# Mutating an antibody Fv against a Nostocales peptidase domain-containing protein

The target is a peptidase domain-containing protein from Nostocales.

Target sequence: MKLCRSLFKLSISCFISIFTVISSNPVTANNSFFGKISLSPNSETVKKTVTGYTGGAFSLSSVRKRDANRNLCIGFADPKPDHILVLEKDFPKLNIKVSSGGHDTTLLIVGPDKKTVHCGDDTGKSKDASINRRNWKAGTYQIWVGSFKARTRKTYRLSLQN

Starting heavy (HC) and light (LC) variable domains, each numbered sequentially: VH: DVKLQESGGGSVKLGGSLKLSCVVSGFTFSKHYMSWVRQTPEKRLELVAVIDRKGFLTYYPDNVKGRFTISRDNAENTLYLQMSSLKSEDTALYYCARHPGRTALIDYWGQGTSVTVSS VL: DIQLTQSPASLAVSLGQRATISCRASQSVDDDGDNYLHWYQHKPGQPPKLLIKYGTELVSGVPARFSGSGSGTDFTLNIHPVEEEDTATYYCQHSGDLPYTFGGGTKLEIK

In silico complex, binder last:
């Protein structure tokens, strides 16, 4: 359901309009539009691919304004996470990539302590968003897959690989 | 050395149009958000427009929205500002500004190009 | 929009003394412990130059006599000791939200 992605940049007005809004706590919900992903590297290489689609109008900067490097988190998605990622143990490295056939996508990942924030957008020659980070702690992560333009519905594959 | 060089300023009548350019060098242009910032005759600094690395996201304050268009050509290392429906309050020195990453901090400014809007 | 109010509008300081410039924001520019407030020096005929980022962080190559302090809505740029080359207009800028805006400027002169 993507109807809650209508966006006004005036957060106070938005509050009044969506009074029964999802508590400011989408990060604790086990719910996501496209389900939960669990990773537990039994011995070595982990690779997992799931699908979803963009199409929201909710600014990702309203979930988290900036990542740990003081970069703005950009794009439009749903207030509710698109995916929940459970890391059953620490991962020294994890690469998370959106593949959408070259459409402009963004990523926002909020970690289990709620202060770990990763924002990604296109890298290199691809318009596909990616995050390549080290030292991922075990726990539950919330993932939003957004688009640069609001209400732009595009199917994507989300791949996770160590 | 980072270098930002604006051009295209001049005198123009009310309601007229003008296109500014900013040629850059000394850094990888396509990795940076860019802005136009203007200084009024009263020495006030005002944001005019912001553009992302690829030219897909733009921001305009209300007083220029619909009249100004920021764009970029990453192959030519050039930032543009297309101005139309010019008003007397658009008279200013226009700066090209570079942002590190996806921030709104300005780490480098150009020399500016002067625009005068007269009746 | 967040408005920035600088004071004083102009300031004359004797060589070697302290210049203190204030910047007040209409809303907090703090986000998760970082203050999104920056200081620029603008000398006539030159592009503006970044001095202090994020309230207190001195930019590489800027003399240590420049310092920034404050948080939330109230920020200060200090220049001590003031030198002849510091004659300029100083601006604060916030990057806490869009549009980012600037203070009205403070013109510093050496007596």
């Amino acid at each position: 359901m993507k109807l809650c992605r209508s966006l006004f940049k005036l957060s106070i007005s938005c509050f009044i309009s969506i009074f029964t809004v999802i508590s400011s706590n989408p990060v604790t919900a086990n719910n996501s539009f496209f389900g939960k992903i669990s990773l537990s590297p039994n011995s070595e290489t982990v690779k997992k691919t799931v699908t979803g689609y963009t199409g929201g109008a909710f600014s990702l900067s309203s979930v988290r304004k900036r990542d740990a490097n003081r970069n703005l988190c950009i794009g439009f998605a749903d207030p509710k996470p698109d995916h929940i990622l459970v890391l059953e143990k620490d991962f020294p490295k994890l690469n998370i990539k959106v593949s959408s056939g070259g459409h402009d996508t963004t990523l926002l990942i909020v970690g289990p302590d709620k202060k770990t924030v990763h924002c990604g957008d296109d890298t290199g020659k691809s318009k596909d968003a990616s995050i390549n980070r080290r030292n991922w702690k075990a726990g539950t992560y919330q993932i939003w897959v957004g688009s640069f333009k609001a209400r732009t519905r595009k199917t994507y594959r989300l791949s996770l690989q160590n | 050395d980072v270098k930002l060089q604006e051009s295209g300023g001049g005198s123009v009548k009310l309601g007229g149009s003008l296109k500014l350019s900013c040629v850059v060098s000394g850094f990888t242009f396509s990795k940076h958000y860019m802005s136009w910032v203007r200084q009024t005759p009263e020495k006030r600094l005002e944001l005019v427009a912001v553009i992302d690395r690829k030219g897909f996201l733009t921001y305009y304050p209300d007083n220029v929205k619909g009249r100004f268009t920021i764009s970029r050509d990453n192959a030519e290392n050039t930032l543009y500002l297309q101005m139309s429906s010019l008003k007397s309050e658009d008279t200013a020195l226009y700066y090209c500004a570079r942002h590190p990453g996806r921030t709104a901090l300005i780490d480098y400014w150009g020399q500016g190009t002067s625009v005068t809007v007269s009746s | 929009d967040i408005q920035l109010t600088q004071s004083p509008a102009s300031l004359a300081v004797s060589l070697g003394q302290r210049a203190t410039i204030s910047c007040r924001a209409s809303q907090s520019v703090d986000d998760d412990g970082d203050n999104y407030l920056h200081w620029y020096q603008h000398k006539p005929g030159q592009p503006p130059k970044l001095l202090i980022k994020y309230g207190t962080e001195l930019v590489s190559g800027v003399p240590a006599r420049f310092s920034g302090s404050g948080s939330g809505t109230d920020f200060t740029l200090n220049i001590h000791p003031v030198e002849e080359e510091d004659t300029a207009t100083y601006y604060c800028q916030h990057s806490g939200d869009l549009p980012y805006t600037f203070g009205g400027g403070t013109k510093l002169e050496i007596k």

All structures and binding effects described here are model predictions, not experimental measurements.

## Trial 1

What does LC D31Q, in CDR-L1, do to the starting design?

It ranks lower, so the starting design remains the baseline. Glutamine removes a negative charge and lengthens the side chain. Neither version can be placed reliably on the target, so contacts offer no explanation.

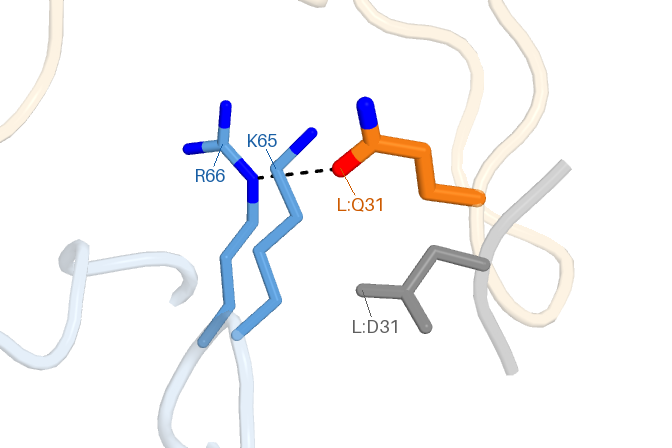
LC D31Q beside target Lys65 and Arg66, with the old side chain gray, the new one orange and target residues blue. In every panel, a dashed line is a polar contact in that particular model; only those that persist from model to model count as bonds in the text.

## Trial 2

How does HC T103I, in CDR-H3, fare?

It is predicted to diminish binding and is dropped. Isoleucine keeps threonine's branched shape but replaces its hydroxyl with hydrocarbon. With both binding modes uncertain, the reason is unknown.

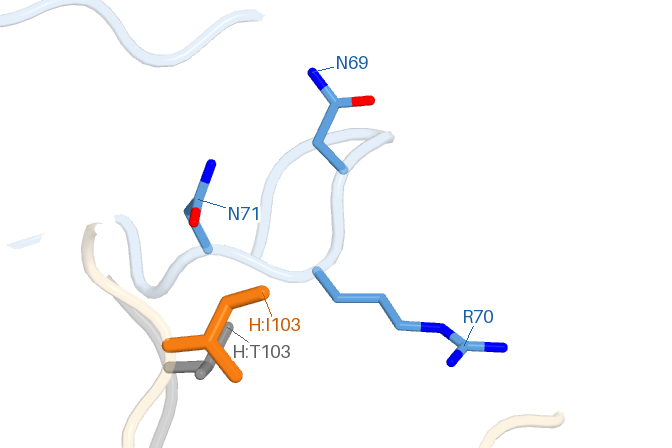
HC T103I with target Asn69, Arg70 and Asn71.

## Trial 3

What follows from HC A104S, the next position in CDR-H3?

Predicted affinity is higher, and this becomes the baseline. The model now settles on a binding mode, in which HC Ser104 hydrogen-bonds to target Arg66. The added hydroxyl plausibly helps by offering a polar partner with little extra bulk.

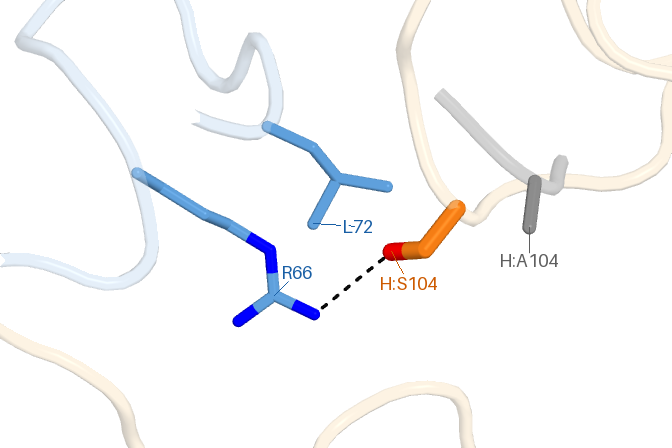
HC A104S with target Arg66 and Leu72.

## Trial 4

What happens when HC F56L/L57Q/R102F alters CDR-H2 and CDR-H3 together?

The variant ranks far lower and is discarded. In the baseline, HC Phe56 rests against target Asp104 and Phe148, and HC Leu57 against target Ile74. HC Arg102 lies along target Asn71 and hydrogen-bonds to the backbone of target Leu72 and Cys119.

The variant has no dependable binding mode. Losing an aromatic ring, making a hydrophobic contact polar or replacing arginine with a bulky nonpolar group could each contribute.

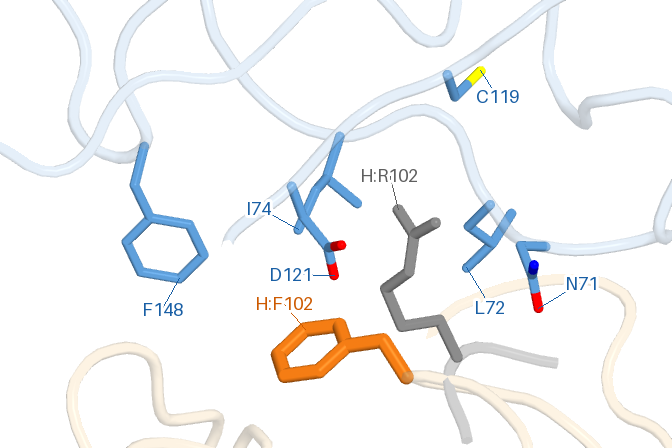
HC R102F with target Asn71, Leu72, Ile74, Cys119, Asp121 and Phe148.

## Trial 5

How do the conservative mutations HC V50I/S104T, in CDR-H2 and CDR-H3, compare with the baseline?

The pair is computed to be unfavorable and is not kept. HC Val50 has no consistent target contact, while HC Ser104 bonds to target Arg66. Each mutation adds just a methyl group, yet the placement becomes uncertain. Crowding at either position is possible.

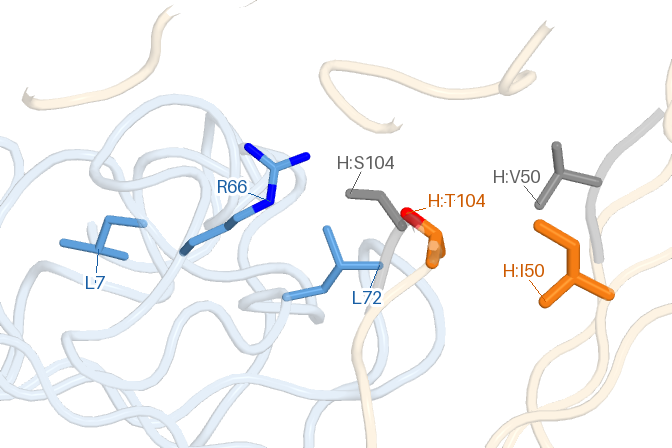
HC V50I/S104T with target Leu7, Arg66 and Leu72.

## Trial 6

What is the effect of HC V50A in CDR-H2 with LC D31N/D32S in CDR-L1?

Predicted affinity is much lower, and the baseline stands. LC Asp31 forms a salt bridge with target Arg66, LC Asp32 grazes target Lys115, and HC Val50 makes no lasting contact. The variant cannot be positioned reliably. Removing negative charge near basic target residues is a likely cause, though the smaller HC Ala50 may also matter.

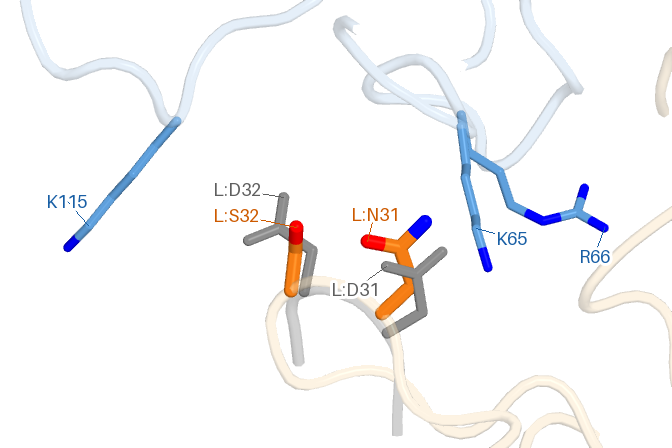
LC D31N/D32S with target Lys65, Arg66 and Lys115.

## Trial 7

How does HC Y33D, exchanging a ring for an acid in CDR-H1, turn out?

It is predicted to boost binding and is carried forward. HC Tyr33 leans on target Leu72, whereas the aspartate has no consistent partner.

Elsewhere, HC Arg102 gains a salt bridge to target Asp121, packing with target Ile74 and a backbone hydrogen bond to target Asn71, while releasing target Cys119. The HC Lys54 bridge to target Asp122 and the HC Ser104 bond to target Arg66 also disappear. Any benefit seems indirect, and these mixed changes do not clearly explain it.

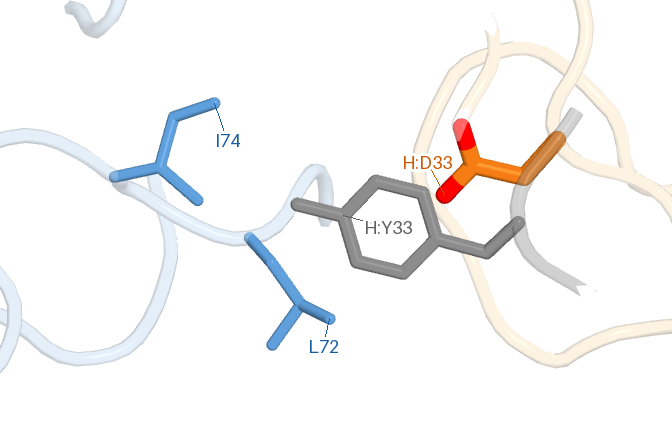
HC Y33D with target Leu72 and Ile74.

## Trial 8

What comes of HC F56Y in CDR-H2 with LC G96D in CDR-L3?

This variant is expected to be a stronger binder and becomes the baseline. HC Tyr56 keeps the packing against target Asp104 and Phe148 and adds hydrogen bonds to target Asp104 and Lys127. LC Asp96 retains glycine's backbone hydrogen bonds to target Lys65 and Arg66 and adds salt bridges to both. HC Lys54 also regains its bridge to target Asp122.

Both mutations add complementary polar groups while preserving existing contacts, so either could supply the gain.

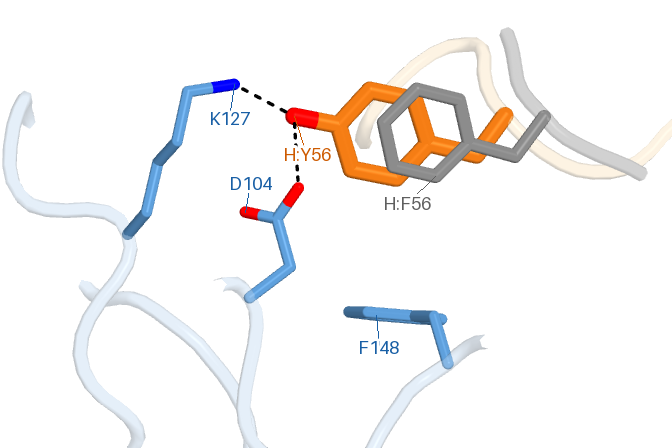
HC F56Y with target Asp104, Lys127 and Phe148.

## Trial 9

Where does HC D52E/K54R in CDR-H2, with LC Y36F in CDR-L1, rank?

It ranks higher, and all three mutations are kept. The longer HC Glu52 reaches target Ile74, where aspartate had no steady partner. HC Arg54 stays against target Phe148 but bridges to target Asp121 instead of Asp122. LC Phe36 lies against target Arg66, as tyrosine did.

HC Ser104 recovers its bond to target Arg66, and HC Arg102 trades its Ile74 packing and Asn71 bond on the target for a bond to Cys119. Extra reach in CDR-H2 may help, but no mutation is isolated.

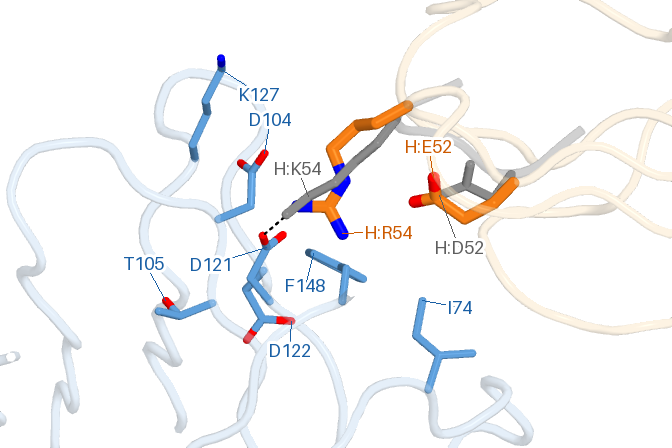
HC D52E/K54R with target Ile74, Asp104, Asp121, Asp122 and Phe148.

## Trial 10

How does LC Y54F/S95K/D97Y, spanning CDR-L2 and CDR-L3, perform?

It is expected to be a far weaker binder and is rejected. In the baseline, LC Tyr54 packs against target Arg70, the LC Ser95 backbone bonds to target Arg66, and LC Asp97 pairs with target Lys65. The variant has no well-defined placement. Adding a lysine and removing an acid beside this positive patch probably works against it, although the lost tyrosine hydroxyl could contribute.

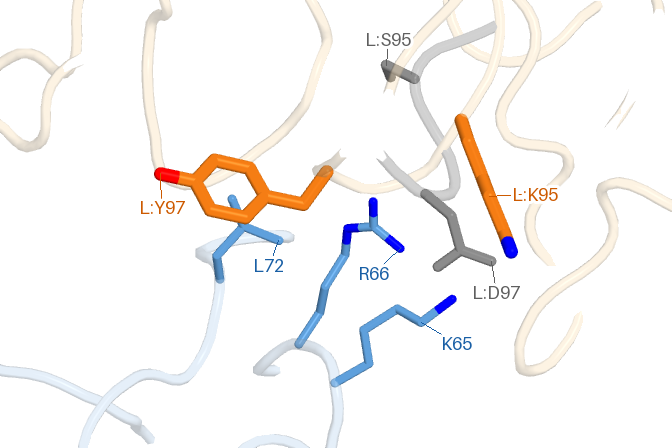
LC S95K/D97Y, overlaid on the baseline's pose, with target Lys65, Arg66 and Leu72.

## Trial 11

What happens with HC R102G in CDR-H3 and LC F36Y in CDR-L1?

Predicted affinity is about the same, so the baseline is retained. HC Gly102 loses arginine's bond to target Cys119, but keeps the backbone-to-backbone bond with target Leu72 and bonds through its backbone to target Asn71. Either ring at LC 36 meets target Arg66.

The Fv shifts, and new hydrogen bonds link HC Arg54 to target Lys127 and LC Asp96 to target Lys65. These may compensate, and the backbone at HC 102 may matter more than its side chain.

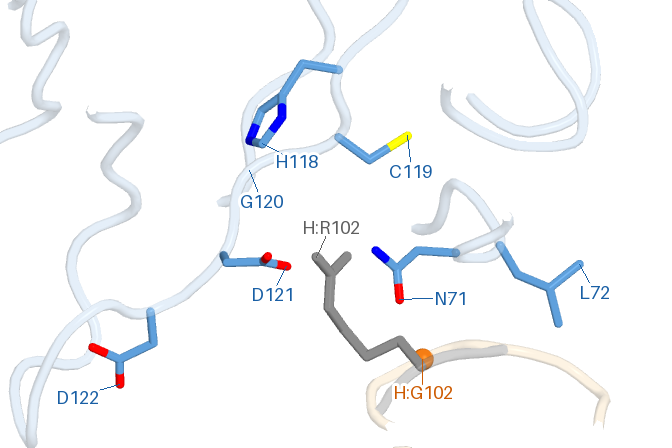
HC R102G with target Asn71, Leu72, Cys119, Asp121 and Asp122.

## Trial 12

What does HC D33Y/R54K/P100A, touching all three heavy-chain CDRs, do?

The combination is computed to be favorable and becomes the baseline. HC Tyr33 again rests on target Leu72. HC Lys54 moves the salt bridge from target Asp121 back to Asp122 and stays against target Phe148. Packing also spreads: HC Glu52 reaches target Phe148, HC Tyr56 target Lys149, and HC Leu57 target Phe76.

Neither proline nor alanine at HC 100 contacts the target consistently, though alanine could relax the loop. Two of these mutations reverse earlier accepted ones, suggesting that their value depends on the surrounding sequence.

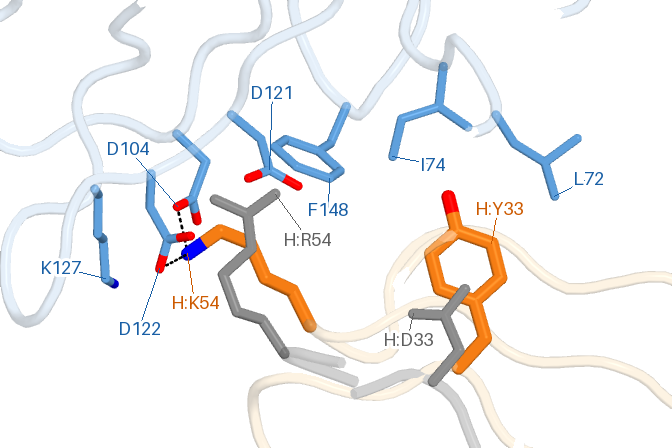
HC D33Y/R54K with target Leu72, Ile74, Asp121, Asp122 and Phe148.

## Trial 13

How does HC K54N/Y56A in CDR-H2, with LC D97G in CDR-L3, compare?

It ranks much lower, and none of it is kept. HC Asn54 hydrogen-bonds to target Asp104 and Asp122 but cannot replace lysine's salt bridge. HC Ala56 still touches target Asp104 and Phe148, but loses the hydrogen bond to Asp104 and the packing with target Lys149. LC Gly97 gives up the bridge to target Lys65.

HC Glu52 and Leu57 also lose contact with target Ile74 and Phe76, respectively. The combined loss of charge pairing and packing probably explains the drop.

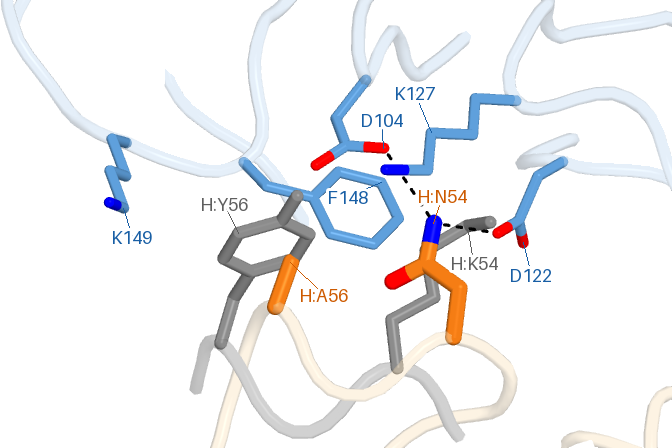
HC K54N/Y56A with target Asp104, Asp122, Lys127, Phe148 and Lys149.

## Trial 14

What does LC F36Y, in CDR-L1, do on its own?

It ranks about level, and the baseline keeps phenylalanine. Both rings pack against target Arg66, so the hydroxyl appears to matter little. This suggests that the gain in trial 9 came from the HC mutations.

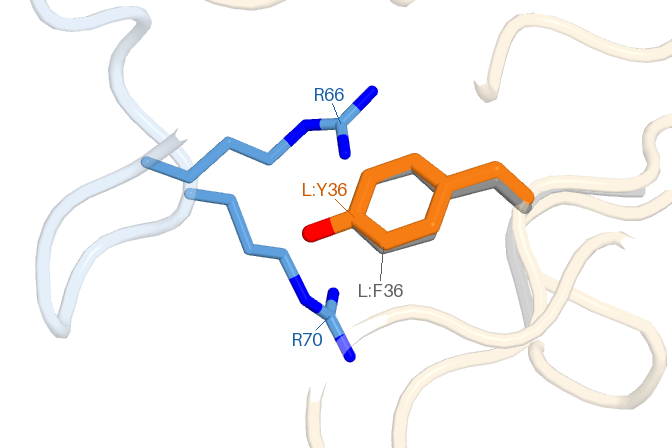
LC F36Y with target Arg66 and Arg70.

## Trial 15

What results from the charge reversal HC R53E in CDR-H2?

It is computed to be roughly neutral and is not adopted. HC Arg53 forms salt bridges with target Asp121 and Asp122, while glutamate has no steady contact. However, HC Lys54 switches from target Asp122 to Asp121, and HC Arg102 picks up Asp122. Neighboring basic residues seem able to cover this acidic patch.

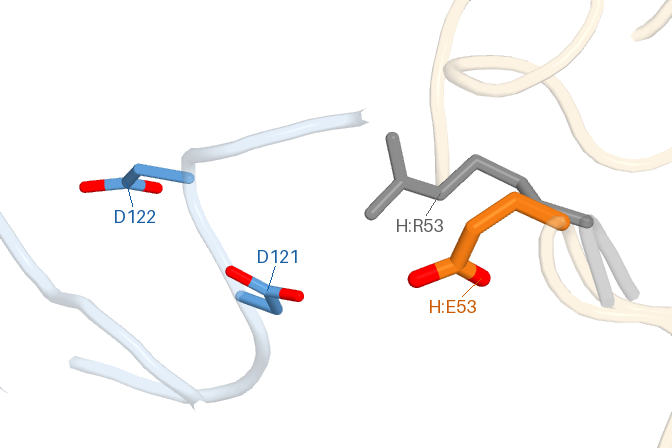
HC R53E with target Asp121 and Asp122.

## Trial 16

How does LC D32G/F36Y, within CDR-L1, fare?

Predicted affinity is essentially unchanged, and the baseline stays. Glycine loses the marginal contact between LC Asp32 and target Lys115, while the ring at LC 36 still meets target Arg66. LC Asp32 thus looks dispensable, pointing toward LC D31N or HC V50A as the problem in trial 6.

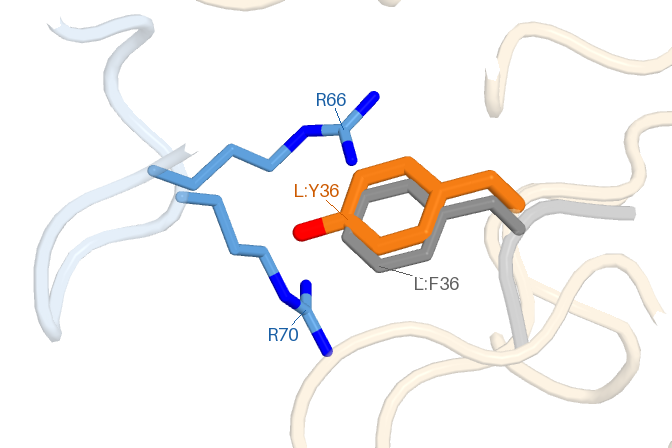
LC F36Y with target Arg66 and Arg70.

## The resulting design

The best design is the baseline from trial 12. It ranks far higher than the start and has a confidently modelled interface. Its net mutations are HC D52E/F56Y/P100A/A104S and LC Y36F/G96D.

Final sequence: VH: DVKLQESGGGSVKLGGSLKLSCVVSGFTFSKHYMSWVRQTPEKRLELVAVIERKGYLTYYPDNVKGRFTISRDNAENTLYLQMSSLKSEDTALYYCARHAGRTSLIDYWGQGTSVTVSS VL: DIQLTQSPASLAVSLGQRATISCRASQSVDDDGDNFLHWYQHKPGQPPKLLIKYGTELVSGVPARFSGSGSGTDFTLNIHPVEEEDTATYYCQHSDDLPYTFGGGTKLEIK

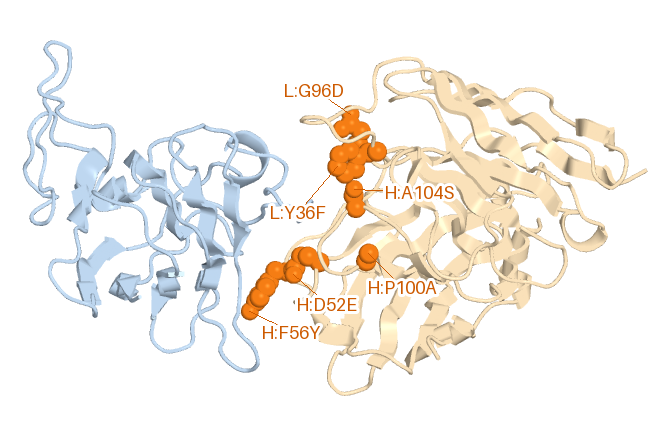
The final complex, with the target pale blue, the binder pale orange and side chains that differ from the start as orange spheres.

## What this target wants

The predictions favor an acidic light chain facing target Lys65, Arg66 and Arg70. LC Asp31, Asp96 and Asp97 pair with the first two, while LC Asp34 and Glu57 pair with Arg70. Aromatic rings at LC 36 and 54 pack against the arginines, and small hydroxyl-bearing HC Thr103 and Ser104 complete this region.

Target Asp121 and Asp122 suit basic partners. HC Lys54 and Arg53 supply them, although Arg53 is replaceable when its neighbors take over. Tyrosine at HC 56 offers both packing on target Phe148 and a hydrogen bond to target Asp104. Hydrophobic HC Leu57 and the long HC Glu52 cover target Ile74, and the HC 102 backbone bonds to target Leu72.

The predictions argue against removing the LC acids that form salt bridges, adding positive charge at LC 95, shrinking HC 54 and 56, or putting bulkier, less polar residues at HC 102 to 104. Most of these warnings come from combined mutations, so they apply more firmly to regions than to single positions.